# Designing a minibinder against a Variovorax cytochrome c domain-containing protein

The target is a cytochrome c domain-containing protein from Variovorax.

Target sequence: MALALATALAAGLAWRGWREPAVPASVARGARLFDGTEPLAGTLSGHSAPLPVAATRCTQCHAGPGKSTAAASNFAPPLDRRQLREARPRRGGPPVAYEQASFCRTLRTGVDPAHIVLPRAMPRFDADDGQCAALWDYLTQGLPE

Starting binder sequence: NPLKGVPYEILEEERHDDNPDWYYVLLKVRTPDGKVYYIINFYDYDDPSGEPDEVVVPIDPNA

Folding the sequences together gives this model.
Amino acid sequence: MALALATALAAGLAWRGWREPAVPASVARGARLFDGTEPLAGTLSGHSAPLPVAATRCTQCHAGPGKSTAAASNFAPPLDRRQLREARPRRGGPPVAYEQASFCRTLRTGVDPAHIVLPRAMPRFDADDGQCAALWDYLTQGLPE
Amino acid sequence: NPLKGVPYEILEEERHDDNPDWYYVLLKVRTPDGKVYYIINFYDYDDPSGEPDEVVVPIDPNA
Repeated sequence: MALALATALAAGLAWRGWREPAVPASVARGARLFDGTEPLAGTLSGHSAPLPVAATRCTQCHAGPGKSTAAASNFAPPLDRRQLREARPRRGGPPVAYEQASFCRTLRTGVDPAHIVLPRAMPRFDADDGQCAALWDYLTQGLPE
Repeated sequence: NPLKGVPYEILEEERHDDNPDWYYVLLKVRTPDGKVYYIINFYDYDDPSGEPDEVVVPIDPNA
């Protein structure tokens, strides 16, 4: 009895551990967009030709959540909730926090919340609202605004 | 730069010059170990000094 219950509890906890921490669907999609498993179309600023899919993977240049380092770079900063949600100076501009709307605008236009143009090596992405929201959820792990 | 000092073979080369201030060249290359990369070289029209900014991307994300 006690051994069987302990075995069932351990199996249930292991199964819950495999399914938990269950990642919300939006966050899981954001992870796939970030590593390029779900491709995201992009171009370089002022050009019309689509980049090859390999060149649009965020992970090629950015460290994602849980990989934050002190190696700050406006060229390819690490991306996580702190880097995005805190009001931080970027590219010599004033401290401004990202919000989902400004994050999406930056992805599409290459203009950050302080109205500074991103480096030319950062693609401008053709992300719909769902793709952009998923990336935002993944990068901030669904934390409240 | 994973390709620093590596003698690679250029498989494809495309110039993209829609932007009036700068252009880029997209190279597809193969290294001696058989891996394939894209190289994006960024050039300014008014400073063609020959040291372009460069981004190197493996075609296989697990390479």

The structures and binding effects described here, however plausible, are computed predictions rather than measurements.

## The binder's strands and the loops around them

Round 1 mutates the binder's Val55 to Phe. This strand 4 valine only grazes target Phe75 and Ala121. Given this mutation, the variant is expected to bind about as well as the reference, meaning the best design so far, here the starting sequence. The larger ring rests against both target residues, but the added contact apparently contributes little, and Val55 stays.

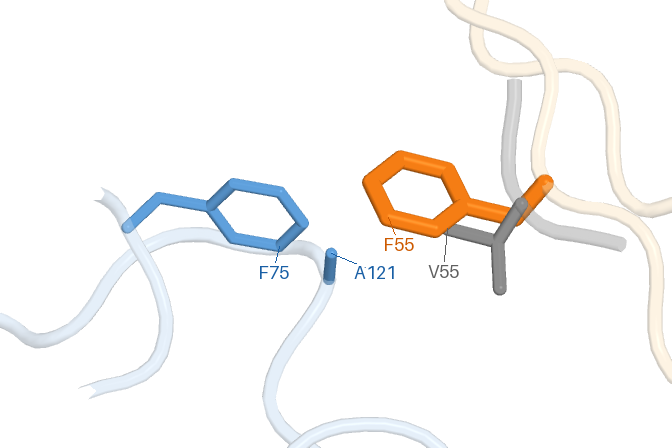
Val55 to Phe beside target Phe75 and Ala121, with the old side chain in gray, the new one in orange and target residues in blue. In every panel, a dashed line is a polar contact in that particular model; the text counts only contacts that most of the models share.

Round 2 changes Tyr23 to Asn in binder strand 2, where the tyrosine lightly brushes target His47. The variant's affinity is estimated to be far lower than that of the reference. No reliable bound arrangement emerges. Since Tyr23 has so little contact to lose, it may instead support the binder's sheet, a structure for which asparagine is poorly suited.

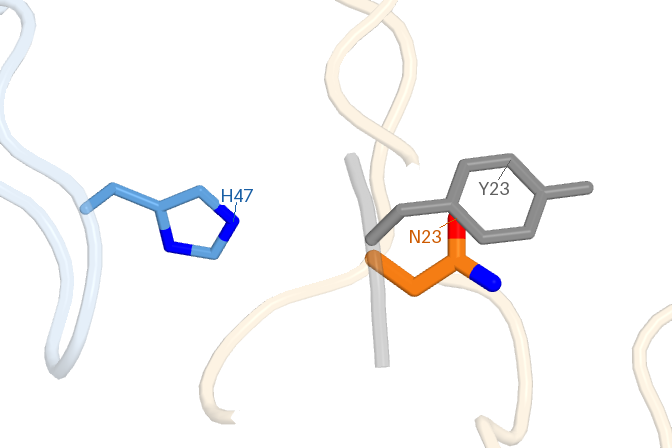
Tyr23 to Asn, overlaid on the reference pose near target His47.

Round 3 changes Lys4 to Asp, at a binder loop position with no lasting target contact. The mutation is predicted to boost affinity, and the variant becomes the reference. Asp4 makes no steady contact either, so the interface does not explain the gain. A more negative binder may better complement a site that includes target Arg57 and Arg120.

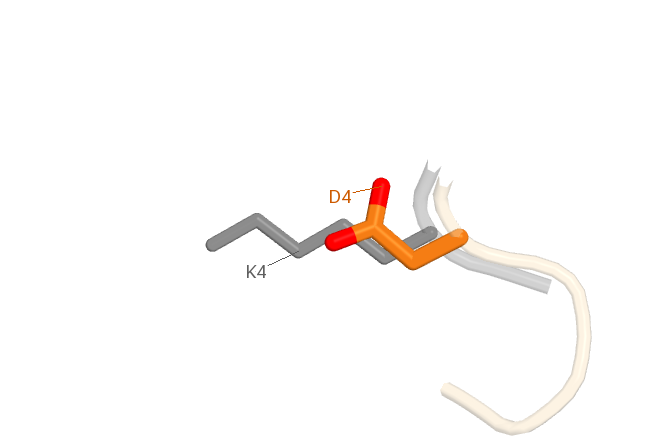
Lys4 to Asp, with no target residue near enough to be drawn.

Round 4 combines Asp18 to Tyr, Tyr38 to Met and Val55 to Met. The binder's loop residue Asp18 lies against target His47 and hydrogen-bonds to the backbone and side chain of target Ser48. Tyr38, in strand 3, meets target Pro52 and Ala54, while Val55 grazes target Phe75 and Ala121. If these mutations were made, binding would be expected to suffer severely. The variant cannot be placed on the target with confidence. Losing the aspartate's hydrogen bonds or the ring at position 38 could be responsible, but the effects cannot be separated.

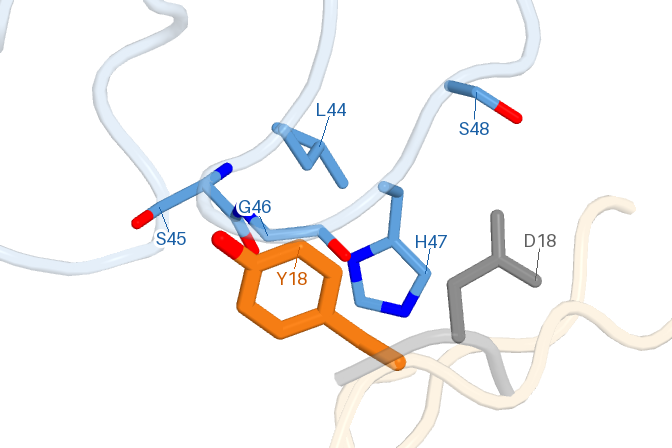
Asp18 to Tyr, overlaid on the reference pose beside target Leu44, Ser45, Gly46, His47 and Ser48.

Round 5 mutates His16 to Asn in binder strand 1, where the histidine's backbone hydrogen-bonds to target His47. The variant is predicted to bind much less strongly than the reference, and its position on the target is uncertain. Asparagine offers the same backbone atoms, so the histidine side chain may help hold this segment in shape.

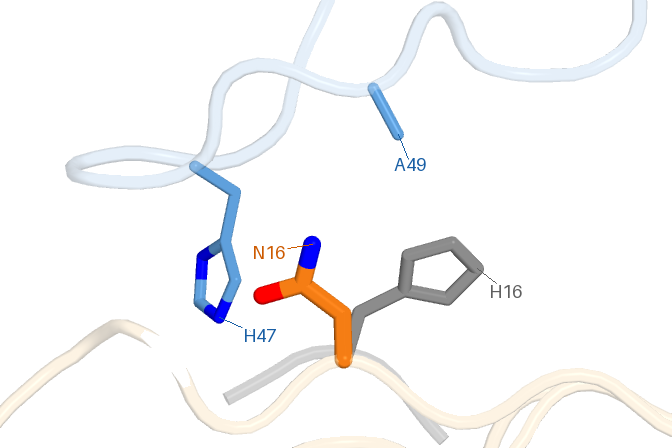
His16 to Asn, overlaid on the reference pose near target His47 and Ala49.

## The face of the sheet

Round 6 changes Leu26 to Tyr in binder strand 2, where the leucine sits against target Pro52. The prediction for this variant is a large loss in affinity. Tyr26 still reaches that proline, but binder Ile59 loses its backbone hydrogen bond to target Arg57, and binder Pro61 loses contact with the same arginine. The bulkier ring plausibly shifts the binder enough to loosen this loop.

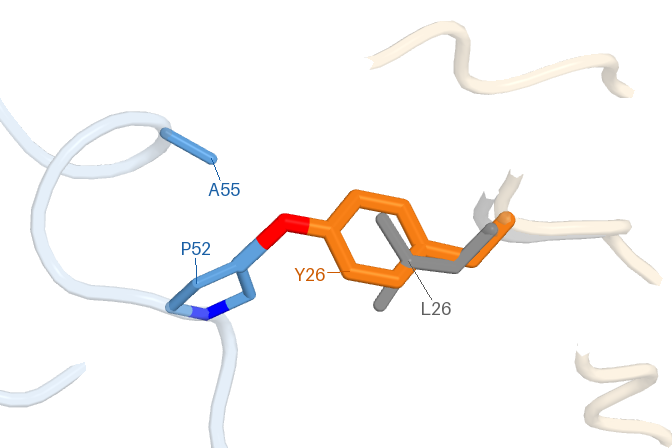
Leu26 to Tyr beside target Pro52 and Ala55.

Round 7 mutates Phe42 to Met in binder strand 3, where the ring nestles against target Leu44, Arg120 and Ala121. With this mutation, the variant is expected to surpass the reference in binding, and Met42 is carried forward with Asp4. Methionine keeps all three contacts and adds a hydrogen bond from its backbone to target Arg120. Its flexible, nonpolar side chain may fit between these target loops more comfortably than a rigid ring.

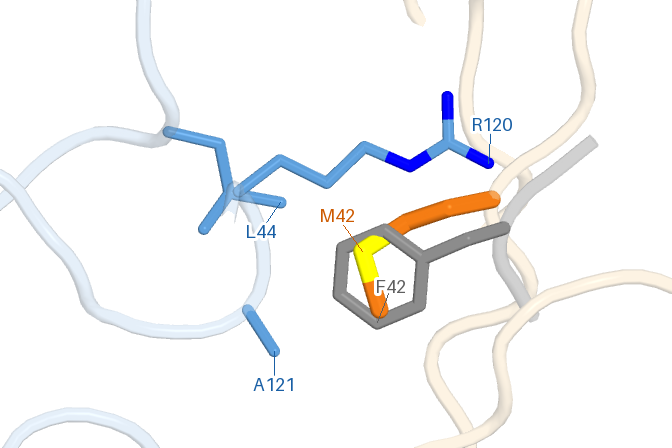
Phe42 to Met beside target Leu44, Arg120 and Ala121.

## Around target Gly46, His47 and Arg120

Round 8 changes the binder's Asn19 to Asp. This loop asparagine hydrogen-bonds to the backbone of target Ser45, shares a backbone-to-backbone hydrogen bond with target Gly46, and touches both Gly46 and neighbouring His47. The variant's affinity is estimated to be close to that of the reference, which is retained. Asp19 keeps only the interactions with Gly46, while binder His16 gains contact with target Ala49. The Ser45 bond thus appears dispensable, or its loss is offset.

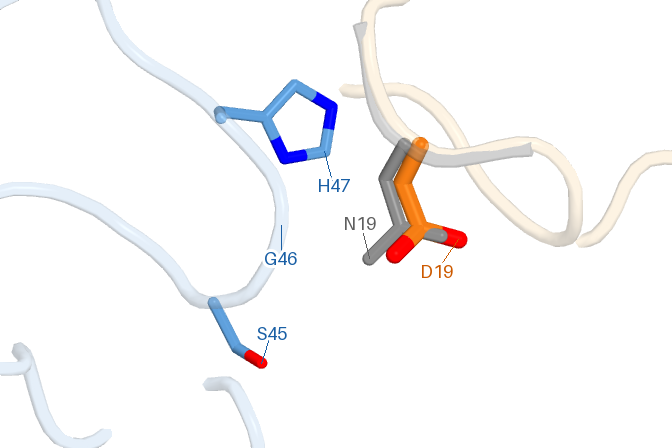
Asn19 to Asp beside target Ser45, Gly46 and His47.

Round 9 mutates Asn19 to Leu, replacing the same binder residue that engages target Ser45, Gly46 and His47. The mutation is predicted to compromise affinity. Leucine touches Gly46 and His47 but forms neither hydrogen bond. Binder Trp22 also loses contact with target Ser45, and Met42 loses its bond to target Arg120. Taken with round 8, this suggests that a small polar residue lets the two loop backbones pair.

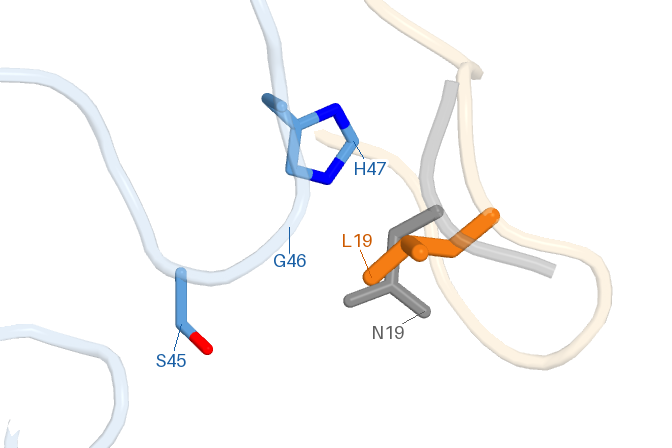
Asn19 to Leu beside target Ser45, Gly46 and His47.

Round 10 changes Asp44 to Glu in binder strand 3, where the aspartate forms a salt bridge with target Arg120. If this mutation were made, binding would be expected to change little, so Asp44 stays. Glutamate preserves the salt bridge and also leans on the arginine, while binder Met42 loses its backbone bond to it. Charge seems to matter more than length here, and that backbone bond may not be the whole reason for methionine's advantage.

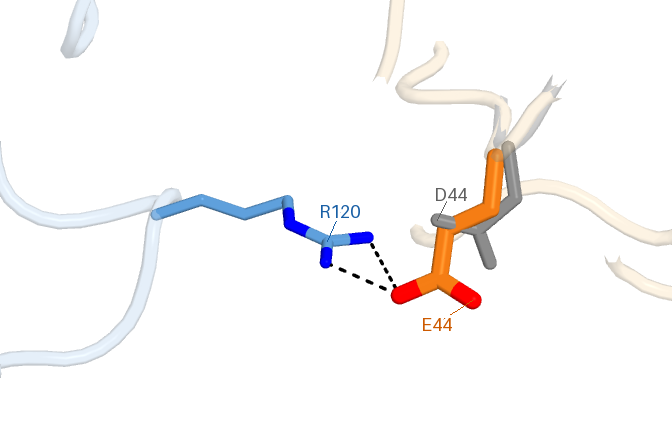
Asp44 to Glu beside target Arg120.

Round 11 combines Asn19 to Trp, Met42 to Ile and Val57 to Leu. In the reference, Asn19 engages target Ser45 through His47, Met42 meets target Leu44, Arg120 and Ala121, and Val57 in strand 4 rests on the target's helical Ala54, Ala55 and Gln60. The variant is predicted to bind less strongly.

Trp19 touches only target Gly46, Ile42 retains only its packing against target Arg120 and Ala121, and Leu57 trades its packing for a backbone hydrogen bond to target Gln60. Binder Tyr24, Val56 and Ile59 gain contacts with target Leu51, Ala121 and Ala54, respectively. However, binder Tyr38 leaves target Ala54, and Pro58 and Ile59 lose their backbone bonds to target Arg57. The new packing apparently fails to repay these losses, though no single mutation can be blamed.

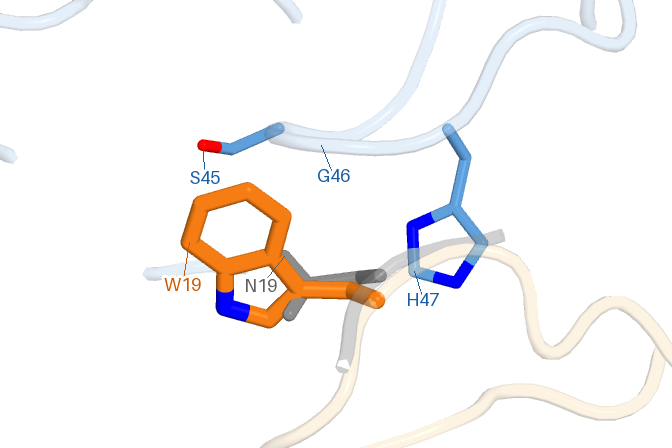
Asn19 to Trp beside target Ser45, Gly46 and His47.

Round 12 mutates Tyr24 to Arg in binder strand 2, where the ring lies against target Leu44 and His47. For this variant, the computed result is a large loss in affinity. No dependable complex is obtained. A flexible, positively charged side chain is probably a poor substitute for an aromatic surface beside the target's leucine.

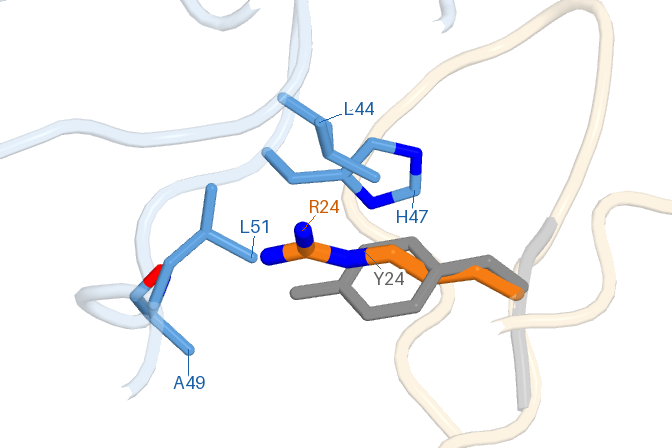
Tyr24 to Arg, overlaid on the reference pose near target Leu44, His47, Ala49 and Leu51.

## The target's helical patch and flanking loops

Round 13 combines Pro2 to Leu, Val36 to Glu and Ile59 to Val. Neither Pro2, in a binder loop, nor Val36, in strand 3, steadily touches the target, while the loop residue Ile59 hydrogen-bonds through its backbone to target Arg57. Given these mutations, the variant is expected to bind more tightly than the reference, and all three are carried forward. Val59 keeps the bond, and Leu2 and Glu36 make no lasting contact, leaving the gain unexplained by contacts. Added negative charge may help, as proposed for round 3, but no mutation is tested alone.

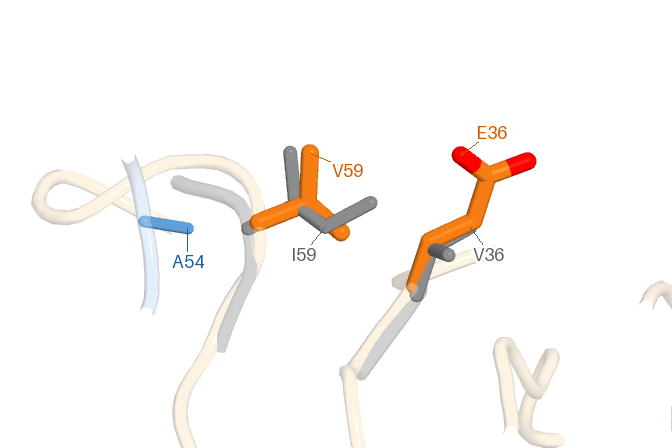
Ile59 to Val and Val36 to Glu, shown with target Ala54.

Round 14 combines Asp18 to Gly, Ile40 to Asp and Asp44 to Gly. Binder Asp18 hydrogen-bonds to target His47 and Ser48, Ile40 in strand 3 skims target Leu44, Leu51 and Ala55, and Asp44 pairs with target Arg120. Affinity is estimated to be far below that of the reference, and no convincing bound arrangement is found. The glycines remove two polar anchors, and Asp40 puts a charge beside nonpolar residues. Any of these changes could contribute.

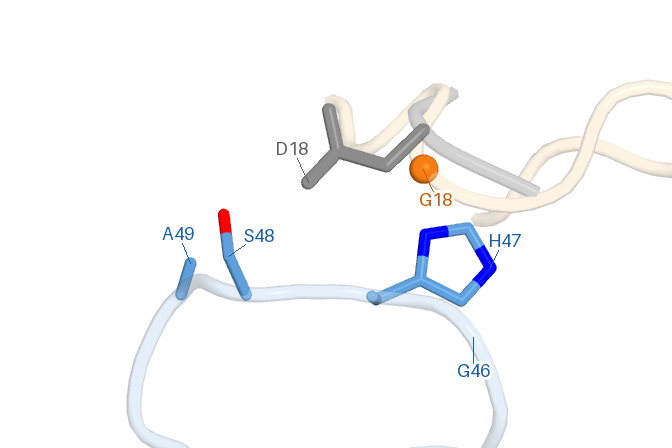
Asp18 to Gly, overlaid on the reference pose beside target Gly46, His47, Ser48 and Ala49.

Round 15 changes the binder's Tyr38 to Glu, replacing the ring that covers target Pro52 and Ala54. The mutation is predicted to weaken binding severely. The variant's placement is unresolved, but a carboxylate probably suits this nonpolar patch poorly. Any benefit of negative charge evidently depends on where it sits.

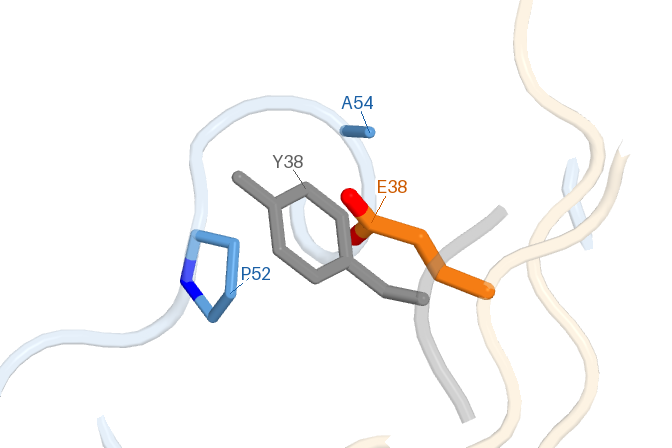
Tyr38 to Glu near target Pro52 and Ala54.

Round 16 combines Leu26 to Tyr, Val55 to Ile and Val59 to Gly. Binder Leu26 meets target Pro52, Val55 grazes target Ala121, and the Val59 backbone bonds to target Arg57. If these mutations were made, binding would be expected to weaken greatly. The complex cannot be modelled reliably. Tyr26 is a likely contributor, given its effect alone in round 6, although Gly59 could also slacken its loop.

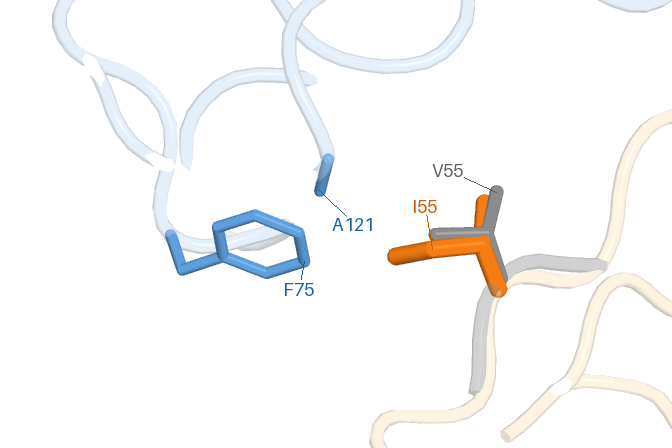
Val55 to Ile, overlaid on the reference pose near target Phe75 and Ala121.

## The interface as a whole

The best design is the round 13 variant, which is predicted to bind far better than the starting binder. It carries Pro2 to Leu, Lys4 to Asp, Val36 to Glu, Phe42 to Met and Ile59 to Val.

Final binder sequence: NLLDGVPYEILEEERHDDNPDWYYVLLKVRTPDGKEYYIINMYDYDDPSGEPDEVVVPVDPNA

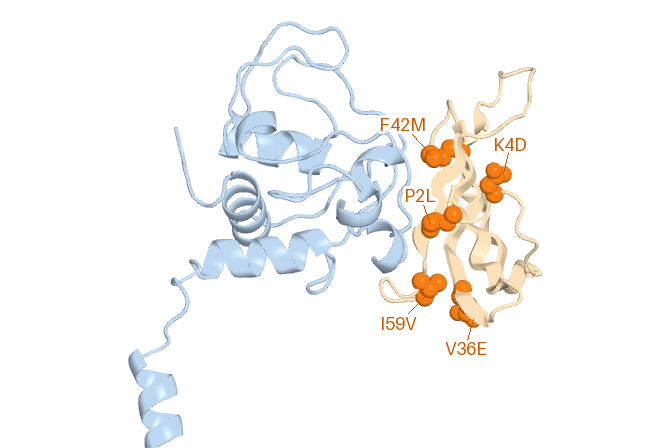
The final complex, with the target in pale blue, the binder in pale orange and side chains that differ from the start as orange spheres.

The predictions favor a nonpolar sheet face bordered by polar anchors. Binder Trp22 and Tyr24 present aromatic rings to target Leu44 and His47, while Leu26, Tyr38 and Val57 together cover target Pro52, Ala54 and Ala55. At binder position 42, methionine is preferred to phenylalanine. Small polar residues at binder positions 18 and 19 hydrogen-bond to the target loop from Ser45 to Ser48. Target Arg120 pairs with binder Asp53 and either acidic residue at position 44, and target Arg57 is held by the backbones of binder Pro58 and Val59, with Pro61 alongside.

The predictions also favor keeping binder His16 and Tyr23, and possibly adding negative charge away from the contact surface. They argue against charged replacements for Tyr24 or Tyr38, a bulky ring at position 26, and large nonpolar side chains at position 19.